# Fitting a helical minibinder to a DUF3598 protein

The starting design is a 78-residue minibinder, two helices joined by a loop. Both helices lie across the beta strands of the target, a DUF3598 domain-containing protein from Actinomycetes.

Target sequence: MGTIREDMPLLARHAGKWRGTYTYIDASGTLTDRHESLLTCSFPEDGEYDYHQVNEYTWPDGRTETRVFPGVYRGNGHCTFDTERLRGEFWELDDRVVYLNWIYKAEGDDLRLFELIHLSEDGRNRSRVWQWIRDGACYQRTLIDEVRIG

Starting design: MTLPEARRKFRRTSRDLKRAMRDFQRAAQKIADAGQATPDLLRDLLRADKQLLKDMEDYTDAFSDLQEAIAEDAARNS

In silico complex, binder last:
Amino acid sequence: MGTIREDMPLLARHAGKWRGTYTYIDASGTLTDRHESLLTCSFPEDGEYDYHQVNEYTWPDGRTETRVFPGVYRGNGHCTFDTERLRGEFWELDDRVVYLNWIYKAEGDDLRLFELIHLSEDGRNRSRVWQWIRDGACYQRTLIDEVRIG
Amino acid sequence: MTLPEARRKFRRTSRDLKRAMRDFQRAAQKIADAGQATPDLLRDLLRADKQLLKDMEDYTDAFSDLQEAIAEDAARNS
Repeated sequence: MGTIREDMPLLARHAGKWRGTYTYIDASGTLTDRHESLLTCSFPEDGEYDYHQVNEYTWPDGRTETRVFPGVYRGNGHCTFDTERLRGEFWELDDRVVYLNWIYKAEGDDLRLFELIHLSEDGRNRSRVWQWIRDGACYQRTLIDEVRIG
Repeated sequence: MTLPEARRKFRRTSRDLKRAMRDFQRAAQKIADAGQATPDLLRDLLRADKQLLKDMEDYTDAFSDLQEAIAEDAARNS
């Protein structure tokens, strides 16, 4: 089994810092929330995690949140994350797109999240989309655009 | 399902998912740029939402089928 960076070369290119904007749109097409983000993606060489991501969110009113997403490489190009808050998995769909799915443990079994992350050819931009699925229908989506700053 | 069949299904569903992602991103971006959803923009977004969800489900099924076919093929050759 190779390392995560060896077996997942697209994911490896995501290493660094990303500044962006999250936009939330409900089923009526209303923009219900928008905030800024700073994401740090890294590949620890020691410890219990093979992938590490820190998301720092800032709202227009000054409220902030920080979330951590540690990942474990399971081999065969497949990663999982299982924290107090969420459980999910991710892998490379092709040489440009990373696919993720997860649940929030406190939200019940019927809420599922899907994410696609597109990396631009020159590696400087990411376009991400989330679908929020409940009872077989997408009730909210999140559009995320990011630029590399490190 | 045979390994070759599972691989073909996986490739097909991967292509469909990429197309659906592009269509979804385009529809959502038009609403974000406009600052509001007109009836036409909302209809396009909801259609793109449905297609993306369907293609994600098909892709996830194809991935599971592929892993199962890989395991079965390995067992037969062990």

The binder's Leu17, Met21 and Met56 gather around the target's Leu116, while its Lys18 and Asp49 form salt bridges with the target's Asp94 and Arg141, respectively. Every structure and outcome here is a computed prediction, untested by experiment.

Each round makes one substitution in the parent, the best binder so far, and compares the two.

## Round 1: Ile31 to Val

What does Ile31 to Val do to binding? It greatly strengthens predicted binding. On helix 1, isoleucine only grazes the target's Ile25, Gly29 and Leu31, whereas valine settles against Ile25 and Gly29. The smaller side chain may let the neighboring loop seat better, since binder Ala37 gains a backbone hydrogen bond with target Gly29. Binder Thr60 loses its hydrogen bond to target Tyr99, but Val31 carries forward.

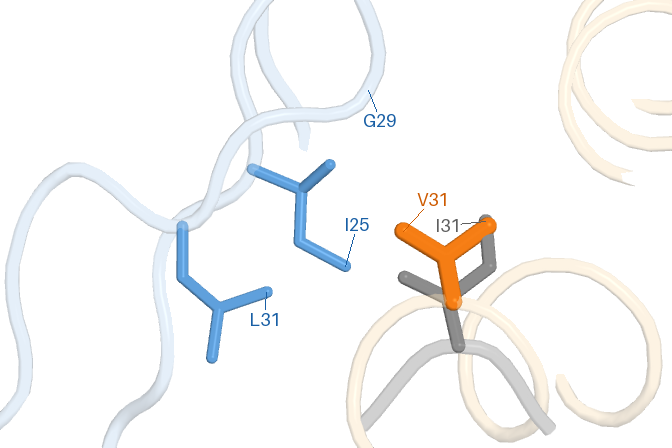
Ile31 to Val, with the old side chain gray, the new one orange, and target Ile25, Gly29 and Leu31 blue. These views use one predicted model apiece and draw its polar contacts as dashes; the text goes by what most predictions agree on, which may be fewer bonds.

## Round 2: Phe63 to Trp

Is Phe63 to Trp an upgrade? No, it is a large predicted downgrade. This helix 2 phenylalanine rests against the target's His78 and Trp91. The variant cannot be placed reliably, perhaps because the larger ring does not fit.

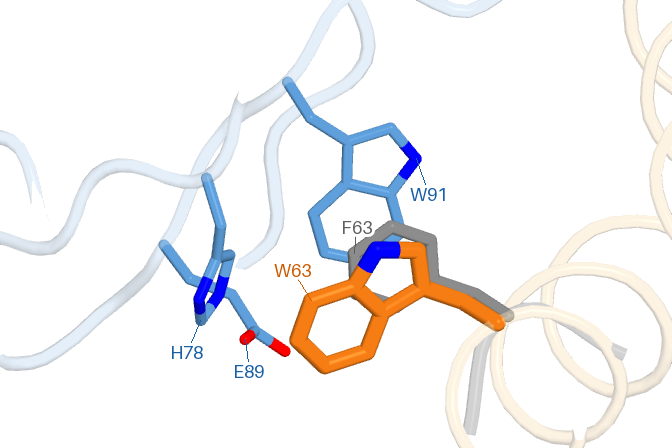
Phe63 to Trp, overlaid on the parent's pose beside target His78, Glu89 and Trp91.

## Round 3: Thr60 to Tyr

Is Thr60 to Tyr likely to gain or lose affinity? It is expected to lose a great deal. Threonine on helix 2 sits against the target's Tyr99, where an aromatic ring may be too bulky. No dependable binding mode emerges.

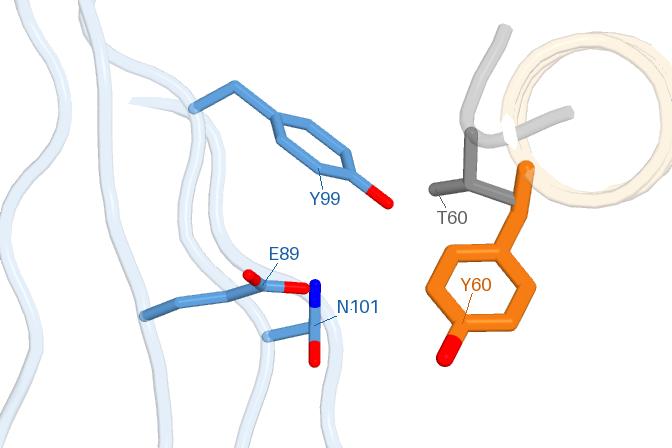
Thr60 to Tyr, near target Glu89, Tyr99 and Asn101.

## Round 4: Phe63 to His

Does Phe63 to His push affinity up or down? Far down, by prediction. Histidine keeps the contact with target Trp91 but loses target His78. Together with the tryptophan result, this suggests a preference for a nonpolar ring of phenylalanine's size.

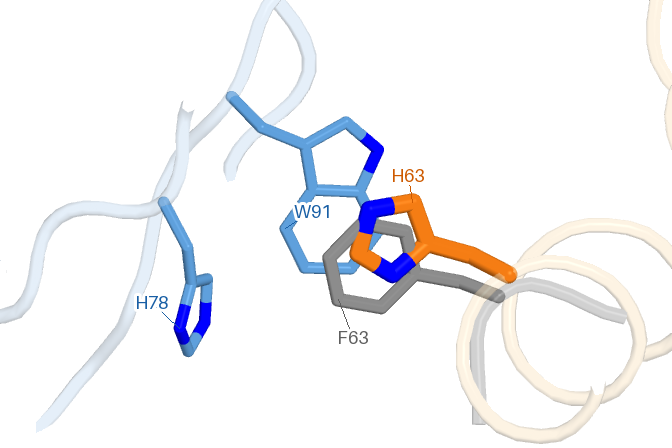
Phe63 to His, beside target His78 and Trp91.

## Round 5: Ala32 to Tyr

Should Ala32 to Tyr count as a downgrade? Yes, a large one in the computed ranking. This helix 1 alanine just brushes the target's Thr23, Ile25, Leu31 and Leu143. Tyrosine may overfill that gap, and the variant's placement is uncertain.

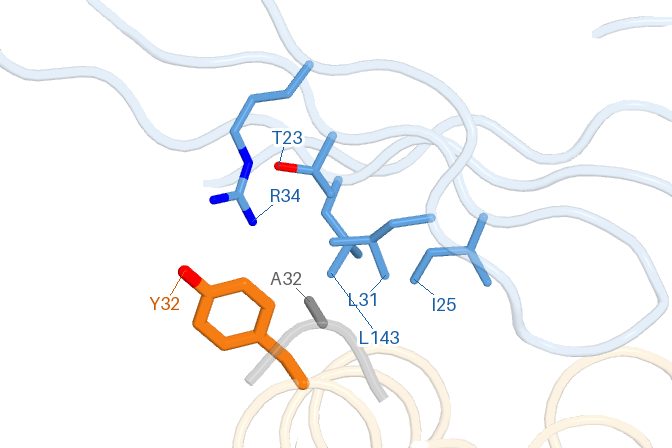
Ala32 to Tyr, overlaid on the parent's pose near target Thr23, Ile25, Leu31 and Leu143.

## Round 6: Thr60 to Val

Is Thr60 to Val tolerated without loss of affinity? No, predicted affinity falls sharply, and no convincing complex emerges. Valine has nearly threonine's shape but lacks its hydroxyl. With tyrosine also disfavored, the spot beside target Tyr99 seems to need something both small and polar.

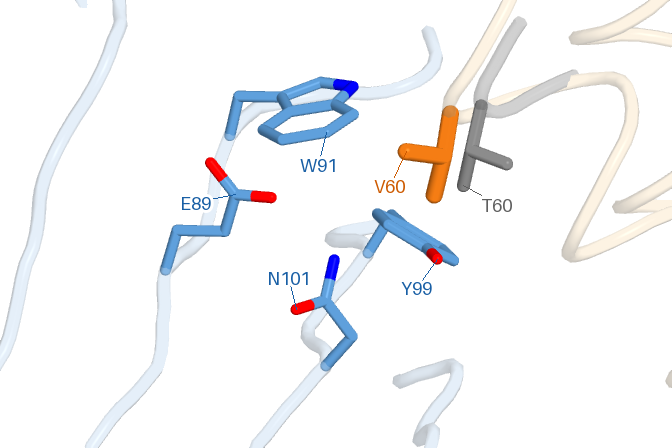
Thr60 to Val, overlaid on the parent's pose near target Glu89, Trp91, Tyr99 and Asn101.

## Round 7: Asp49 to Tyr

What does Asp49 to Tyr do to binding? It severely weakens modelled binding. On helix 2, aspartate pairs with target Arg141, touches target Cys138 and makes a backbone hydrogen bond to target Gln131. Trading charge for bulk may explain why the variant finds no clear seat.

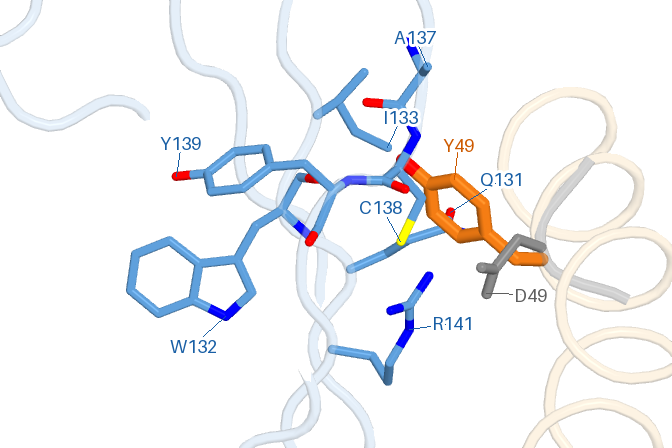
Asp49 to Tyr, overlaid on the parent's pose near target Gln131, Cys138 and Arg141.

## Round 8: Gly35 to Lys

Is Gly35 to Lys an upgrade? No, the prediction is a steep downgrade. This loop glycine skims the target's Leu31, and with lysine the binding mode is unclear. The turn may need a backbone shape that glycine adopts most easily.

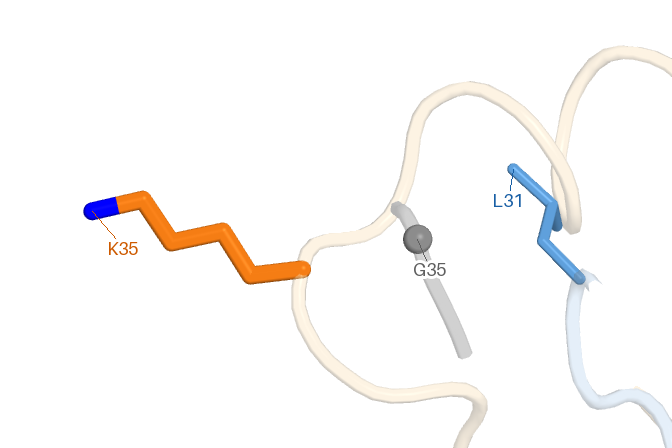
Gly35 to Lys, overlaid on the parent's pose beside target Leu31.

## Round 9: Gln67 to Glu

Is Gln67 to Glu likely to gain or lose affinity? A large loss is predicted. Late in helix 2, glutamine lightly touches target Asn76, while glutamate has no lasting partner. Binder Lys18 also leaves target Val97, but these small changes hardly explain the drop.

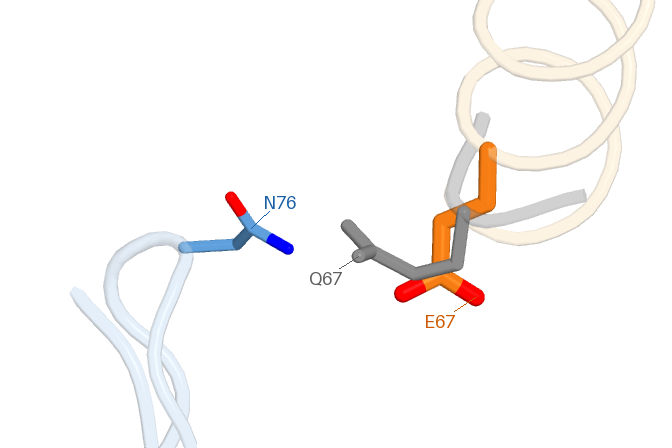
Gln67 to Glu, near target Asn76.

## Round 10: Gln25 to Met

Does Gln25 to Met push affinity up or down? Computed affinity goes down. On helix 1, glutamine hydrogen-bonds to target Ser127 and leans on target Val129. Methionine touches both but gives up the hydrogen bond, suggesting that packing alone is a poor replacement.

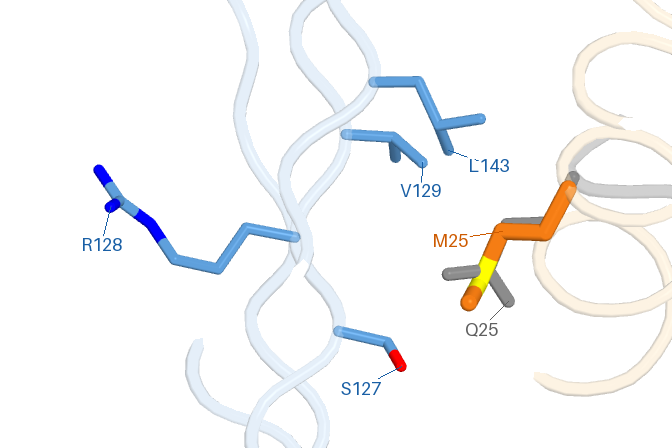
Gln25 to Met, beside target Ser127, Arg128, Val129 and Leu143.

## Round 11: Gln25 to Arg

Should Gln25 to Arg count as a downgrade? No, it is a predicted upgrade. Arginine keeps the hydrogen bond to target Ser127 and adds others to the backbone of target Arg128 and Ile144. It also lies against target Leu143 and forms a salt bridge with target Asp145. Its reach and positive charge appear to suit this polar patch, and Arg25 joins Val31 in the parent.

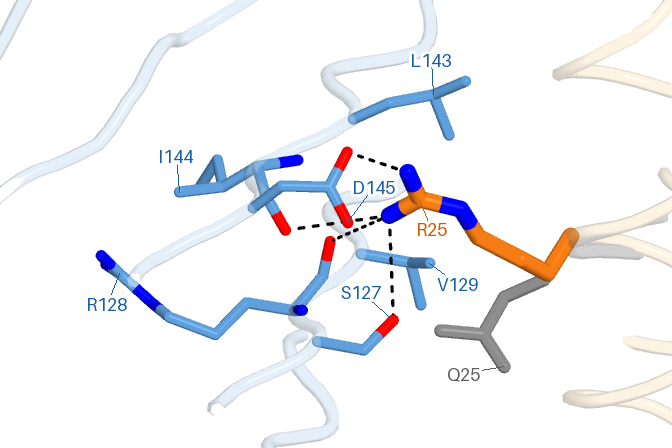
Gln25 to Arg, among target Ser127, Arg128, Leu143, Ile144 and Asp145.

## Round 12: Arg25 to Asn

Is Arg25 to Asn tolerated without loss of affinity? No, much of the predicted affinity is lost. The variant has no trustworthy placement. Short, neutral asparagine probably cannot span the target's Ser127 and Asp145 as arginine does.

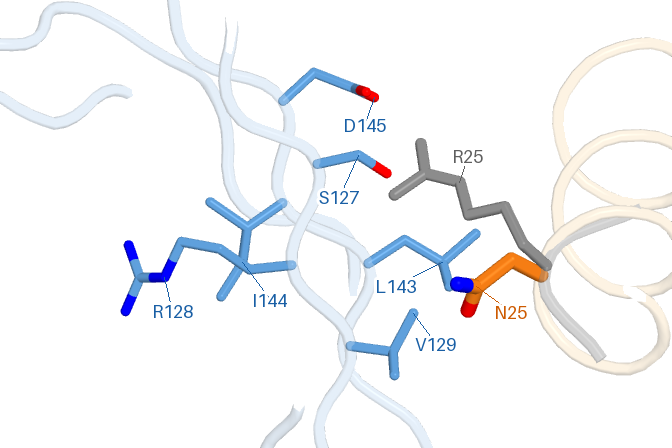
Arg25 to Asn, overlaid on the parent's pose near target Ser127, Arg128, Ile144 and Asp145.

## Round 13: Gly35 to Leu

What does Gly35 to Leu do to binding? It greatly weakens predicted binding. In the current parent, glycine shares a backbone hydrogen bond with target Leu31. Leucine, like lysine, leaves the complex poorly defined, hinting that the turn has trouble accommodating a sizable side chain.

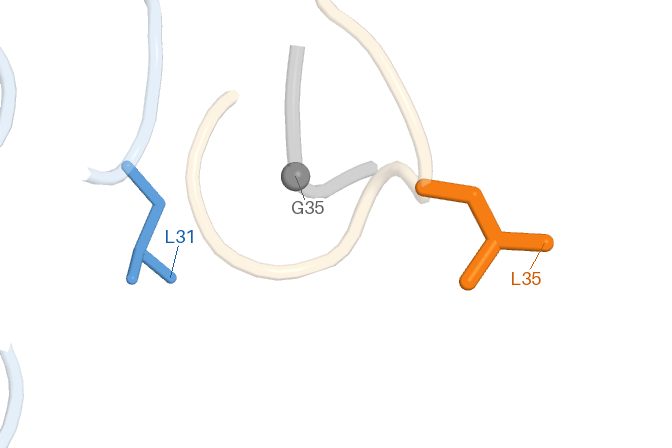
Gly35 to Leu, overlaid on the parent's pose beside target Leu31.

## Round 14: Ala37 to Asn

Is Ala37 to Asn an upgrade? No, it is a major modelled downgrade. Both residues touch target Gly29, but a side-chain hydrogen bond replaces the one between backbones. The binder's neighboring Gly35 and Gln36 lose their hydrogen bonds to target Leu31 and Ser28, so asparagine seems to unseat the loop.

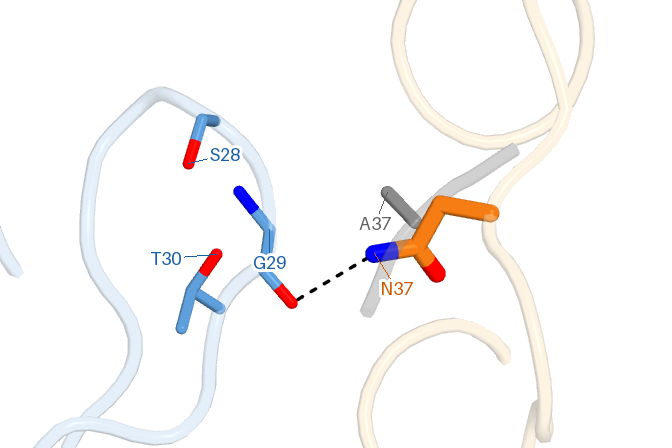
Ala37 to Asn, beside target Ser28, Gly29 and Thr30.

## Round 15: Arg25 to Leu

Is Arg25 to Leu likely to gain or lose affinity? It is expected to lose heavily. Leucine's side chain can supply neither arginine's hydrogen bonds nor its salt bridge to target Asp145, which may be why no reliable complex is found.

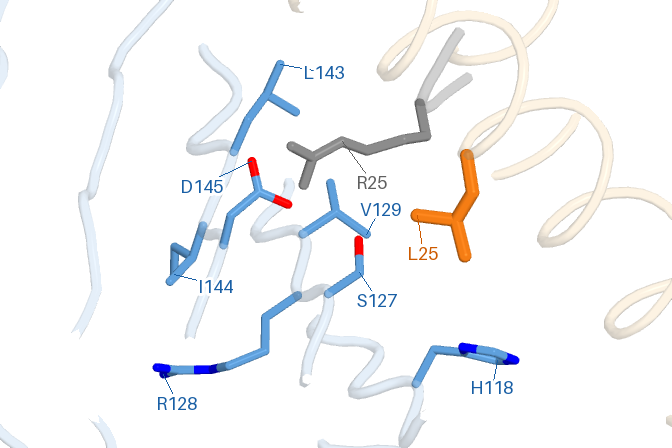
Arg25 to Leu, near target Ser127, Val129, Leu143 and Asp145.

## Round 16: Asp49 to Asn

Does Asp49 to Asn push affinity up or down? Sharply down, in the prediction. Asparagine still touches target Cys138, but the salt bridge to target Arg141 becomes a hydrogen bond, and binder Leu45 loses contact with that arginine. With shape nearly unchanged, charge looks like the deciding feature.

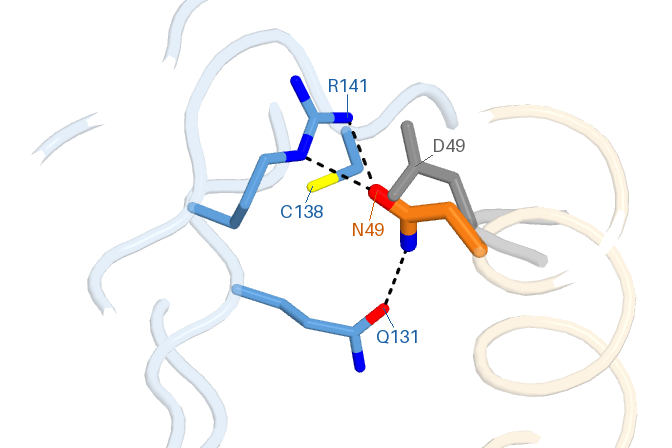
Asp49 to Asn, beside target Gln131, Cys138 and Arg141.

## Round 17: Glu57 to Tyr

Should Glu57 to Tyr count as a downgrade? Yes, predicted binding is weaker. This helix 2 glutamate has no consistent partner on the target, whereas tyrosine reaches target Phe114. The added contact leaves the loss unexplained.

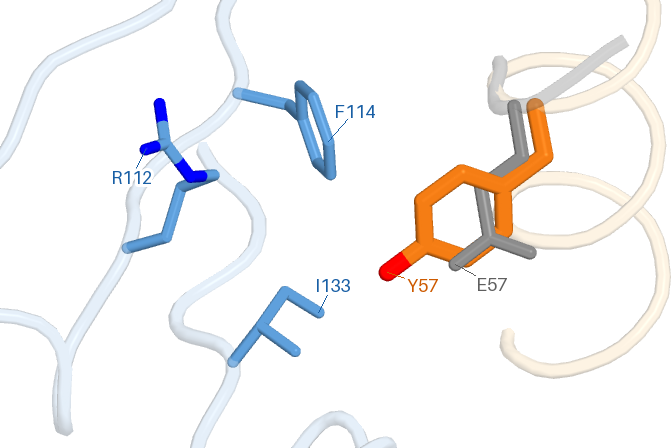
Glu57 to Tyr, near target Arg112, Phe114 and Ile133.

## Round 18: Tyr59 to Gln

Is Tyr59 to Gln tolerated without loss of affinity? Yes, and computed affinity even improves. Glutamine on helix 2 stays against target Leu93 and Tyr99 but gives up tyrosine's packing and hydrogen bond with target Trp91. Although some contacts lapse elsewhere, binder Phe10 now reaches target Trp91 and Leu93, and binder Leu17 meets target Tyr99. Removing the ring may make room for helix 1. Gln59 carries forward.

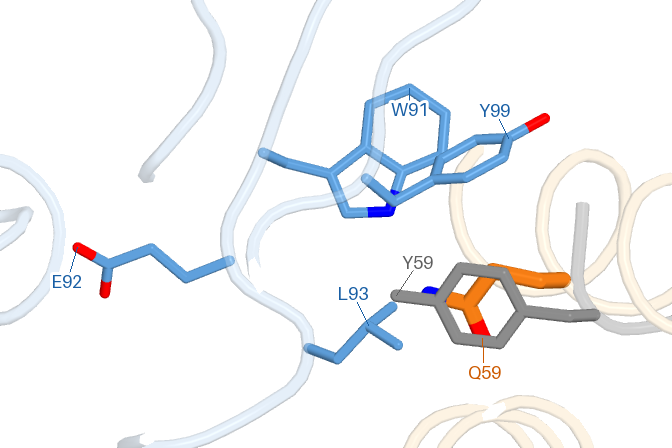
Tyr59 to Gln, beside target Trp91, Glu92, Leu93 and Tyr99.

## Round 19: Met56 to Phe

What does Met56 to Phe do to binding? Nothing notable; predicted binding holds steady. On helix 2, phenylalanine keeps methionine's contacts with the target's Tyr99, Phe114 and Leu116 and adds target Glu115 and Gln131. Either hydrophobic side chain seems adequate, and the parent keeps Met56.

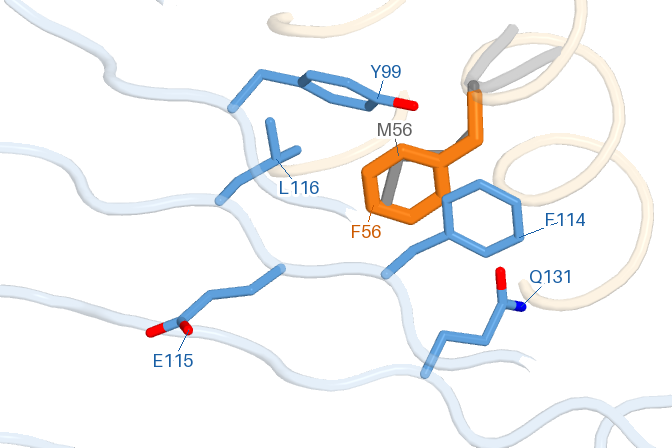
Met56 to Phe, among target Tyr99, Phe114, Glu115, Leu116 and Gln131.

## What this target wants from a binder

The best design combines Ile31 to Val, Gln25 to Arg and Tyr59 to Gln. It ranks far above the start, with a confidently predicted interface.

Final design: MTLPEARRKFRRTSRDLKRAMRDFRRAAQKVADAGQATPDLLRDLLRADKQLLKDMEDQTDAFSDLQEAIAEDAARNS

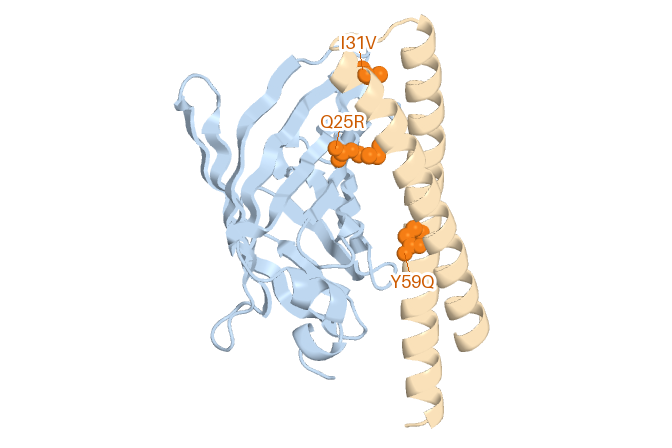
The final complex, with the target pale blue, the binder pale orange and side chains that differ from the start as orange spheres.

The predictions favor a hydrophobic center, with binder Leu17, Met21, Leu53 and Met56 covering the area around target Tyr99, Phe114 and Leu116. Of these, only position 56 is varied, and it accepts phenylalanine too. Charged anchors are favored alongside: binder Arg25 for target Asp145 and the nearby backbone, and binder Asp49 for target Arg141.

Elsewhere on the binder, modelled binding is best with small residues in and near the loop (Val31, Ala32, Gly35 and Ala37), glutamine at 59, small polar threonine at 60, phenylalanine at 63 and glutamine rather than glutamate at 67. The predictions argue against neutralizing either anchor, crowding the loop, or placing tyrosine at 57, where an extra contact comes with a worse result.